Client: The target is a bacterial Knr4/Smi1-like domain-containing protein: METIPANSELNWEFVEPLNEKALSGLEERLKIGFSDAFKDFVKRSNYGFSQWRSFVVGNKSYTFKHVLNFNLEGLFIDFMQSLKEWLEPEEIIFANDGYGGYYLLNTATDVVLFLDTDDGSKHALLHLKMFLKKLESRG
The starting minibinder is: MSEARRRRRARRLARRIAPIVVRAVRDYRENGGSPEATEELREVKDQFPLPEDVVEEVAEEAA

Computed backbone of the complex, before any changes:
Amino acid sequence: METIPANSELNWEFVEPLNEKALSGLEERLKIGFSDAFKDFVKRSNYGFSQWRSFVVGNKSYTFKHVLNFNLEGLFIDFMQSLKEWLEPEEIIFANDGYGGYYLLNTATDVVLFLDTDDGSKHALLHLKMFLKKLESRG
Amino acid sequence: MSEARRRRRARRLARRIAPIVVRAVRDYRENGGSPEATEELREVKDQFPLPEDVVEEVAEEAA
């Protein structure tokens, strides 16, 4: 009998190494603070593609596809500006589902939310540490 | 999700971020595909992600 080993970290593909000061640059530009848990996540997963595409929170299924590239400060800011009507000042977008859905982080609470850009609907999912645990246990 | 539905949602997203899409395509066309302009367009297509034909379609509509 063979057990499949649990993956303690998600196996990210095509990661682009995070530039020194990319996160602190964004913190300064956006006037926000990232938690250590989020900084560690971005350092290992920047621009990465998820091997595990689906997971469940509550009664709903979600797809996780791609962490955004935090090295691209200007594009990152422009993207959030384009969607600002749906974002609180402390919220940032950090990943997509490949179909027009986005994962947001409330940097004041470390709660992860899901935004559907089709209609602007937004709802909380999990605190970041629990979210990452859910995501990684499937990969 | 069907291919047709995926494409419709991609098109709607591209229209919502049209200023980014239009700028990237315009910079590429006007600067003769300079390394900077080429990289900008590739980043837009890859980061959000958007099919190439959707990017060009939205840029043409907004032009």
């Amino acid at each position: 009998m063979e057990t499949i080993p649990a993956n303690s970290e998600l196996n990210w593909e095509f990661v682009e190494p995070l530039n020194e000061k990319a996160l602190s640059g964004l913190e300064e530009r956006l006037k926000i603070g990232f938690s250590d848990a989020f900084k560690d996540f971005v350092k290992r997963s920047n621009y990465g593609f998820s091997q595990w595409r689906s997971f469940v929170v509550g009664n709903k299924s979600y797809t996780f596809k791609h962490v955004l590239n935090f090295n691209l400060e200007g594009l990152f800011i422009d993207f959030m500006q384009s969607l600002k009507e749906w974002l609180e000042p402390e919220e940032i977008i950090f990943a997509n589902d490949g179909y027009g859905g986005y994962y947001l982080l409330n940097t004041a609470t470390d709660v992860v939310l899901f935004l559907d850009t089709d209609d602007g609907s937004k709802h909380a999912l999990l605190h970041l540490k629990m979210f990452l645990k859910k995501l990684e246990s499937r990969g | 999700m069907s291919e047709a539905r995926r494409r419709r949602r991609a098109r709607r997203l591209a229209r919502r971020i049209a200023p980014i899409v239009v700028r990237a395509v315009r910079d590429y066309r006007e600067n003769g595909g300079s390394p900077e302009a080429t990289e900008e367009l590739r980043e837009v297509k890859d980061q959000f992600p958007l099919p190439e034909d959707v990017v060009e379609e939205v840029a043409e509509e907004a032009a």

Consultant: All structures and binding effects here come from computation rather than measurement.

Client: The first candidate is F48→L. In binder helix 2, F48 rests against target L75 and F79, and its backbone hydrogen-bonds to target Y102. Does this weaken or strengthen the predicted association?

Consultant: It weakens it. No reliable bound arrangement emerges, so I can only infer that leucine fits this hydrophobic patch less well.

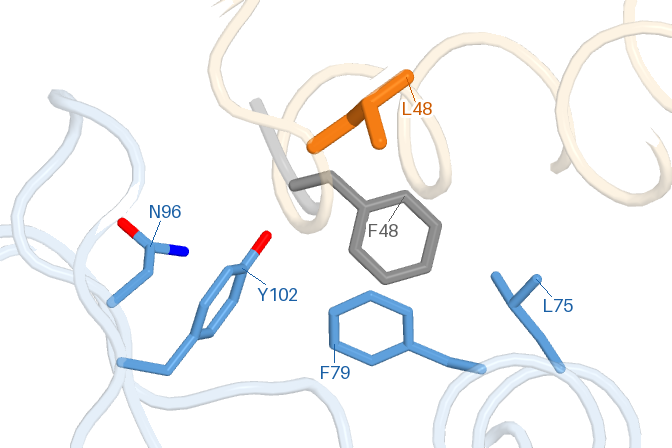
F48→L beside target L75, F79 and Y102, with the old side chain gray, the new one orange and target residues blue. The close-ups each come from a single predicted structure, whose polar contacts are dashed; the text goes by what most predictions agree on, which may be fewer bonds.

Client: R7, in binder helix 1, has no lasting target contact. What does R7→Y do to affinity?

Consultant: Nothing meaningful; predicted affinity holds steady. Tyrosine doesn't engage the target either, and the parent sequence, the best design so far, keeps arginine.

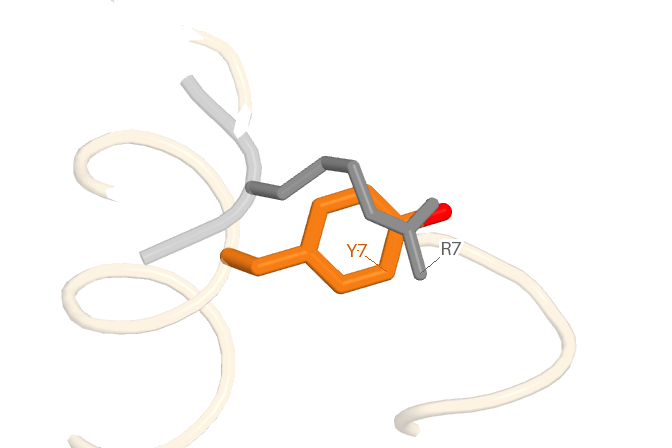
R7→Y, with no target residue close enough to draw.

Client: I20, in binder helix 1, lies against target D78 and F79. How would I20→E fare?

Consultant: Likely worse than the parent sequence, with no dependable placement predicted. Glutamate probably sacrifices hydrophobic packing while bringing negative charge near the target's acidic D78.

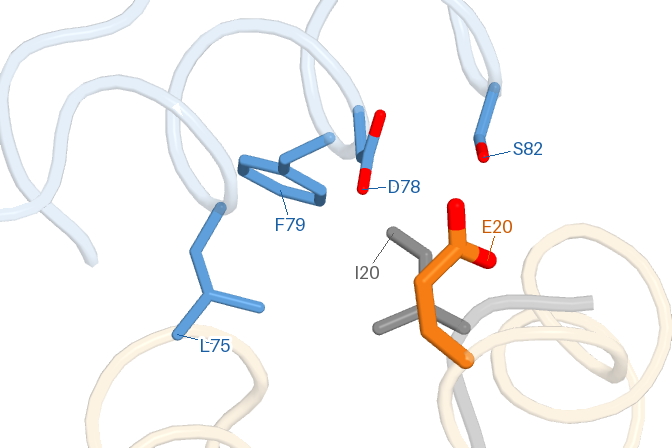
I20→E beside target D78 and F79.

Client: Does F48→H, replacing the ring that meets target L75 and F79, make the binder stick better?

Consultant: No, predicted binding gets worse, and the binder's position is uncertain. Histidine is aromatic but may be too polar for those neighbours.

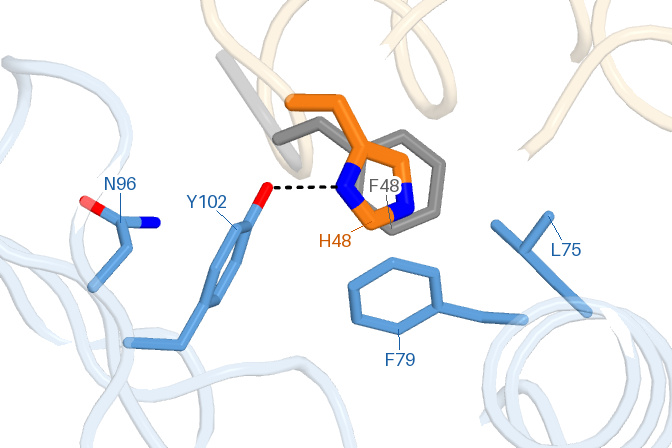
F48→H beside target L75, F79 and Y102.

Client: True or false: F48→T, at that same hydrophobic contact, binds less tightly than the parent sequence.

Consultant: True, it is predicted to bind less tightly. There is no trustworthy complex to inspect, though a polar, beta-branched residue may suit neither the patch nor the helix.

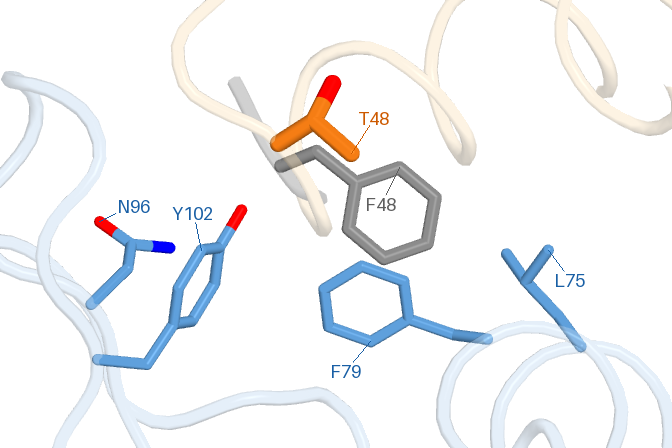
F48→T beside target L75, F79 and Y102.

Client: E43, in binder helix 2, leans on target L72. Does E43→A weaken or strengthen the association?

Consultant: It strengthens the predicted association and joins the parent sequence. Alanine only grazes target Y47, L72 and L75. Binder D46 gains a backbone hydrogen bond to target H66, although binder E39 approaches the like-charged target E16. Removing a charge beside hydrophobic residues plausibly outweighs that repulsion.

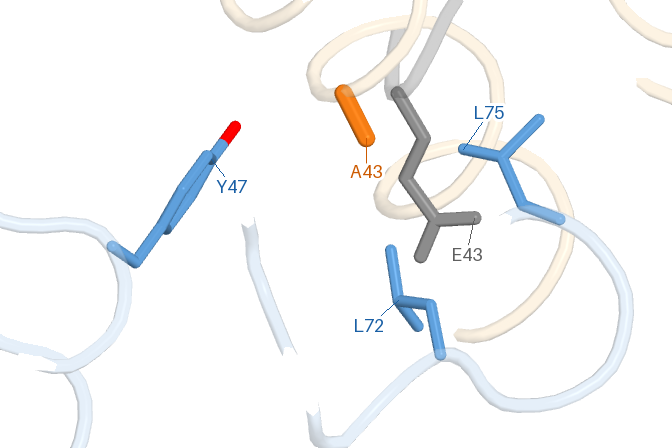
E43→A beside target Y47, L72 and L75.

Client: What does I20→Y do to affinity, given the isoleucine's contacts with target D78 and F79?

Consultant: It lowers predicted affinity sharply, leaving no convincing bound structure. Tyrosine may be too bulky to sit against this target helix.

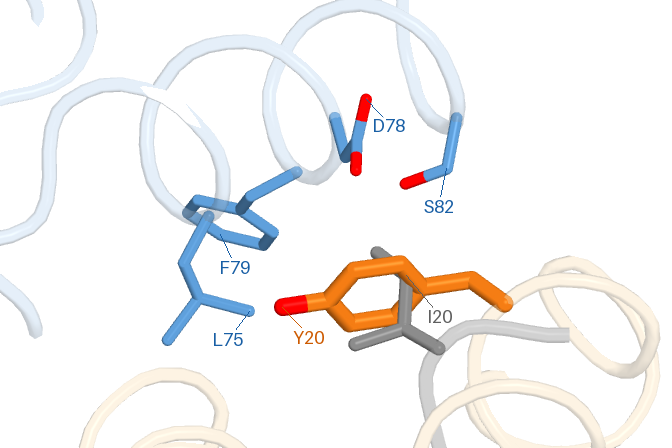
I20→Y beside target L75, D78, F79 and S82.

Client: Binder R7 still lacks a stable target partner. How would R7→Y fare in the updated parent sequence?

Consultant: Likely on par with it. The modelled tyrosine finds no partner either, and the replacement is left out.

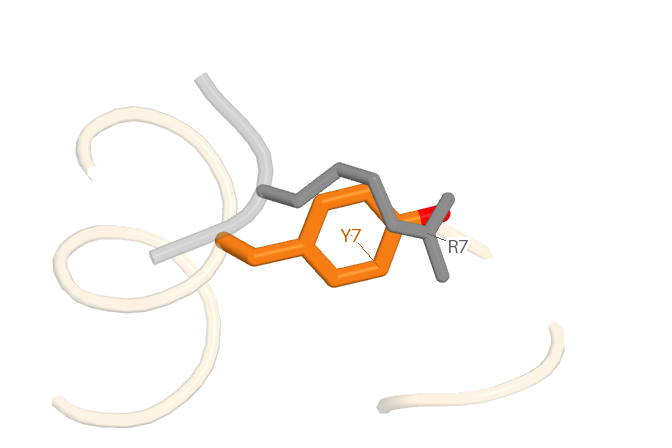
R7→Y, with no target residue within drawing range.

Client: Binder F48 now touches target F79 and keeps its backbone bond to target Y102. Does F48→A make the binder stick better?

Consultant: Yes, it improves predicted binding and is carried forward. The backbone bond survives, and binder D46 gains one to target N96. A small, helix-friendly side chain may let the backbone settle against the target. Leucine, histidine and threonine lost ground before E43→A, however, so I can't separate side-chain choice from background.

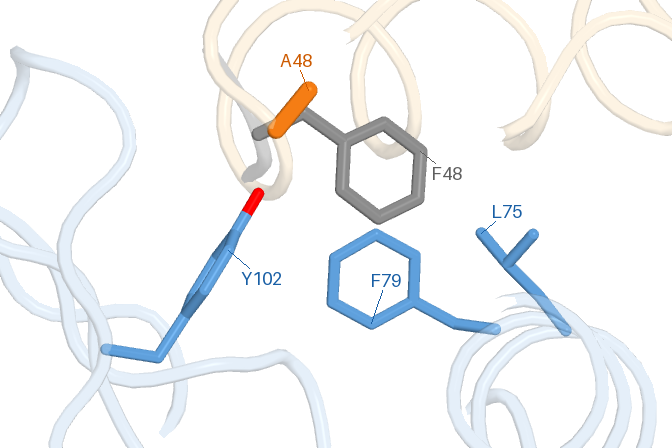
F48→A beside target L75, F79 and Y102.

Client: P49, in the loop after binder helix 2, sits against target G98. True or false: P49→G binds less tightly than the parent sequence.

Consultant: True, according to the prediction. Glycine merely brushes target N96, G98 and Y99. Binder L13 gains contact with target T117, and binder Q47 with target L75 and F79, but binder M1 loses target Y99. Proline's packing and rigidity are probably both missed.

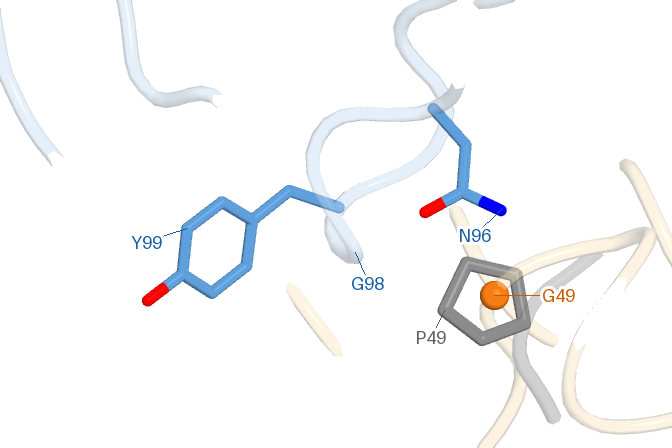
P49→G beside target N96, G98 and Y99.

Client: L13, in binder helix 1, contacts target Y102. Does L13→V weaken or strengthen the association?

Consultant: It strengthens the modelled association and is kept. Valine rests on target T117 instead. Binder R12 hydrogen-bonds to that residue's backbone, and binder R9 and I17 reach target G100 and L83 respectively, while binder I20 loses target F79. The shorter side chain may let the helix nestle closer to the target's loops.

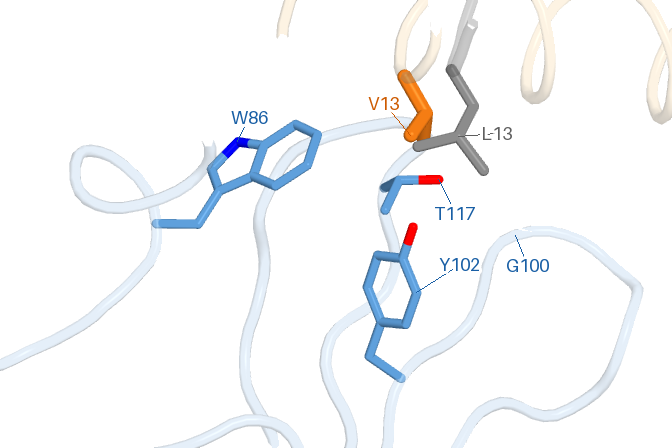
L13→V beside target W86, G100, Y102 and T117.

Client: That leaves binder I20 touching only target D78. What does I20→Y do to affinity now?

Consultant: It greatly lowers predicted affinity. No reliable placement emerges, which suggests there is still too little room for the ring.

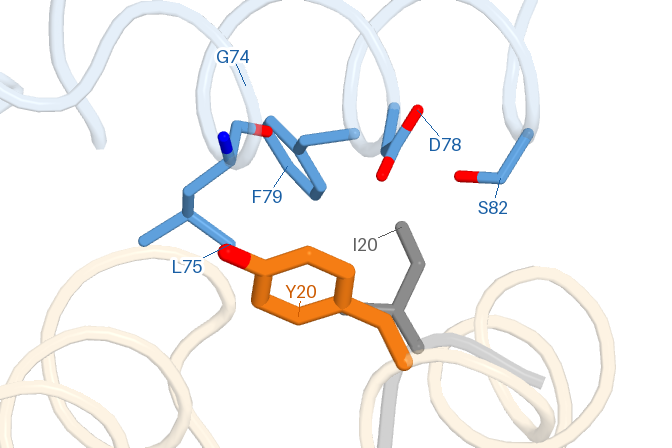
I20→Y beside target G74, D78 and F79.

Client: Binder R7 remains without a regular target contact. How would R7→Y fare with F48→A and L13→V in place?

Consultant: Better than the parent sequence, by prediction, so it is adopted. Tyrosine still makes no lasting contact, but neighbouring binder R8 gains a salt bridge to target D118. The benefit may be indirect; the contacts don't explain why it appears only in this background.

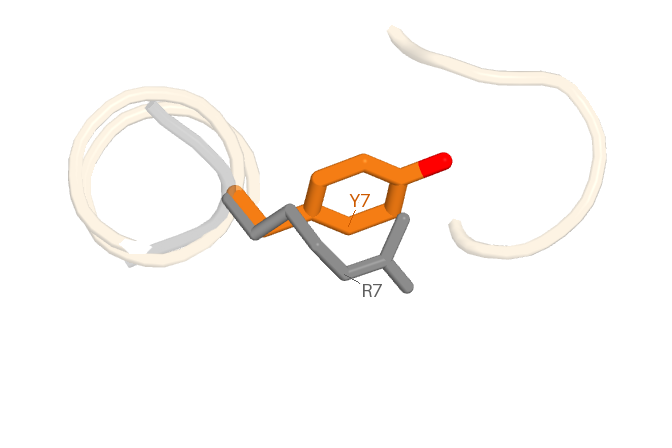
R7→Y, with no target residue near enough to show.

Client: Binder I20 again meets both target D78 and F79. Does I20→Y make this version stick better?

Consultant: No, predicted binding is far worse, again without a credible bound arrangement. Together with the glutamate result, this suggests the site needs a compact hydrophobic side chain.

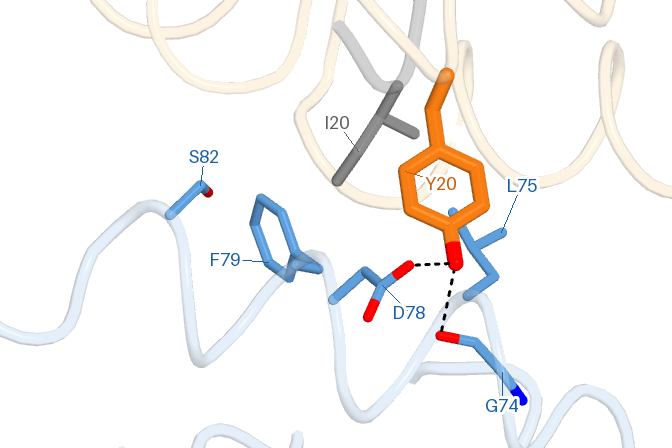
I20→Y beside target L75, D78 and F79.

Client: Binder P49 now lies against target N96 and G98. True or false: P49→G binds less tightly than the current parent sequence.

Consultant: True, and the predicted loss is large. Glycine forms a backbone-to-backbone hydrogen bond with target Y99, which gains contact with binder Y7 but loses binder M1. Binder R9 swaps its salt bridge from target D118 to D97 and touches target T117, while binder R12 stops packing against D118. A looser loop seemingly disturbs helix 1 too.

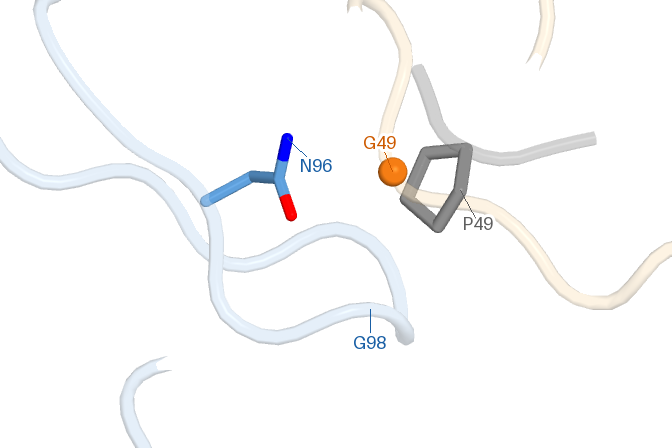
P49→G beside target N96 and G98.

Client: Does P49→A, at the same contact with target N96 and G98, weaken or strengthen the association?

Consultant: It weakens the predicted association greatly. Alanine retains only target G98. Binder Q47 gains target L75, but binder R12 loses its salt bridge to target D118, and binder E39 and D46 lose their packing against target L72 and H66 respectively. Since neither glycine nor alanine substitutes well, proline's ring probably holds the loop in a useful shape.

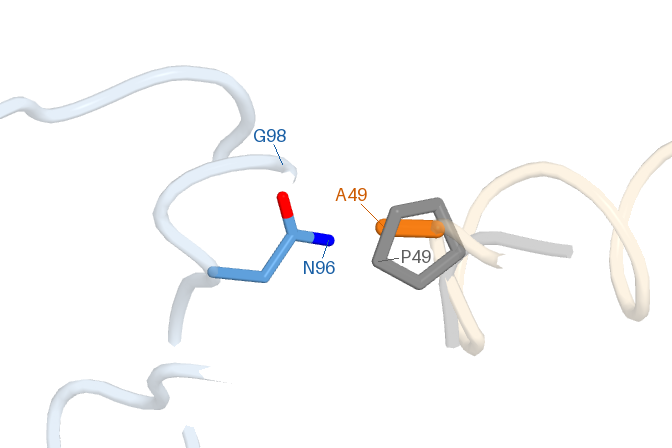
P49→A beside target N96 and G98.

Client: Which candidate comes out best overall?

Consultant: R7→Y/L13→V/E43→A/F48→A, which has a confidently modelled interface and is predicted to bind far better than the starting design: MSEARRYRRARRVARRIAPIVVRAVRDYRENGGSPEATEELRAVKDQAPLPEDVVEEVAEEAA

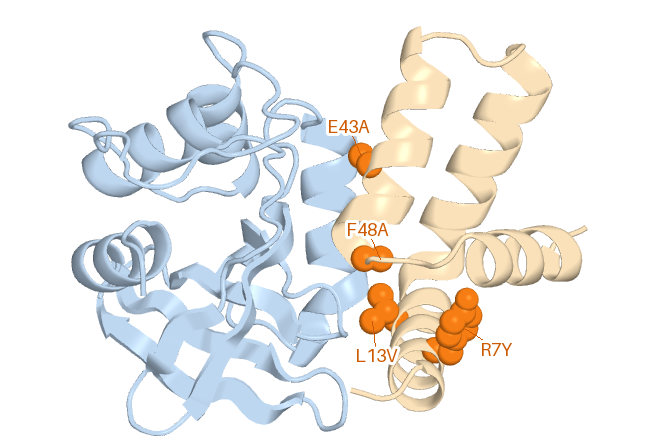
The final complex, with the target pale blue, the binder pale orange and R7→Y/L13→V/E43→A/F48→A as orange spheres.

Client: What does this target want from a binder?

Consultant: The predictions favor arginines along binder helix 1 facing the target's acids: R5, R8, R9 and R12 at target D118, R9 also at target D116, R16 at target E85, and R23 at target D78. That rests on modelled contacts, as none of these arginines is replaced. Compact hydrophobic side chains complete that face, with binder V13 on target T117, and binder I17 and I20 around target F79.

On binder helix 2, they favor alanine at 43 and, with that in place, at 48. The backbones of binder D46 and Q47 bond to target N96, and that of A48 to target Y102. Proline at binder 49 suits the target's N96 and G98, while tyrosine at binder 7 helps only once the other replacements are all present.

They disfavor glutamate or tyrosine at binder 20, glycine or alanine at 49 and, at least in the starting background, leucine, histidine or threonine at 48.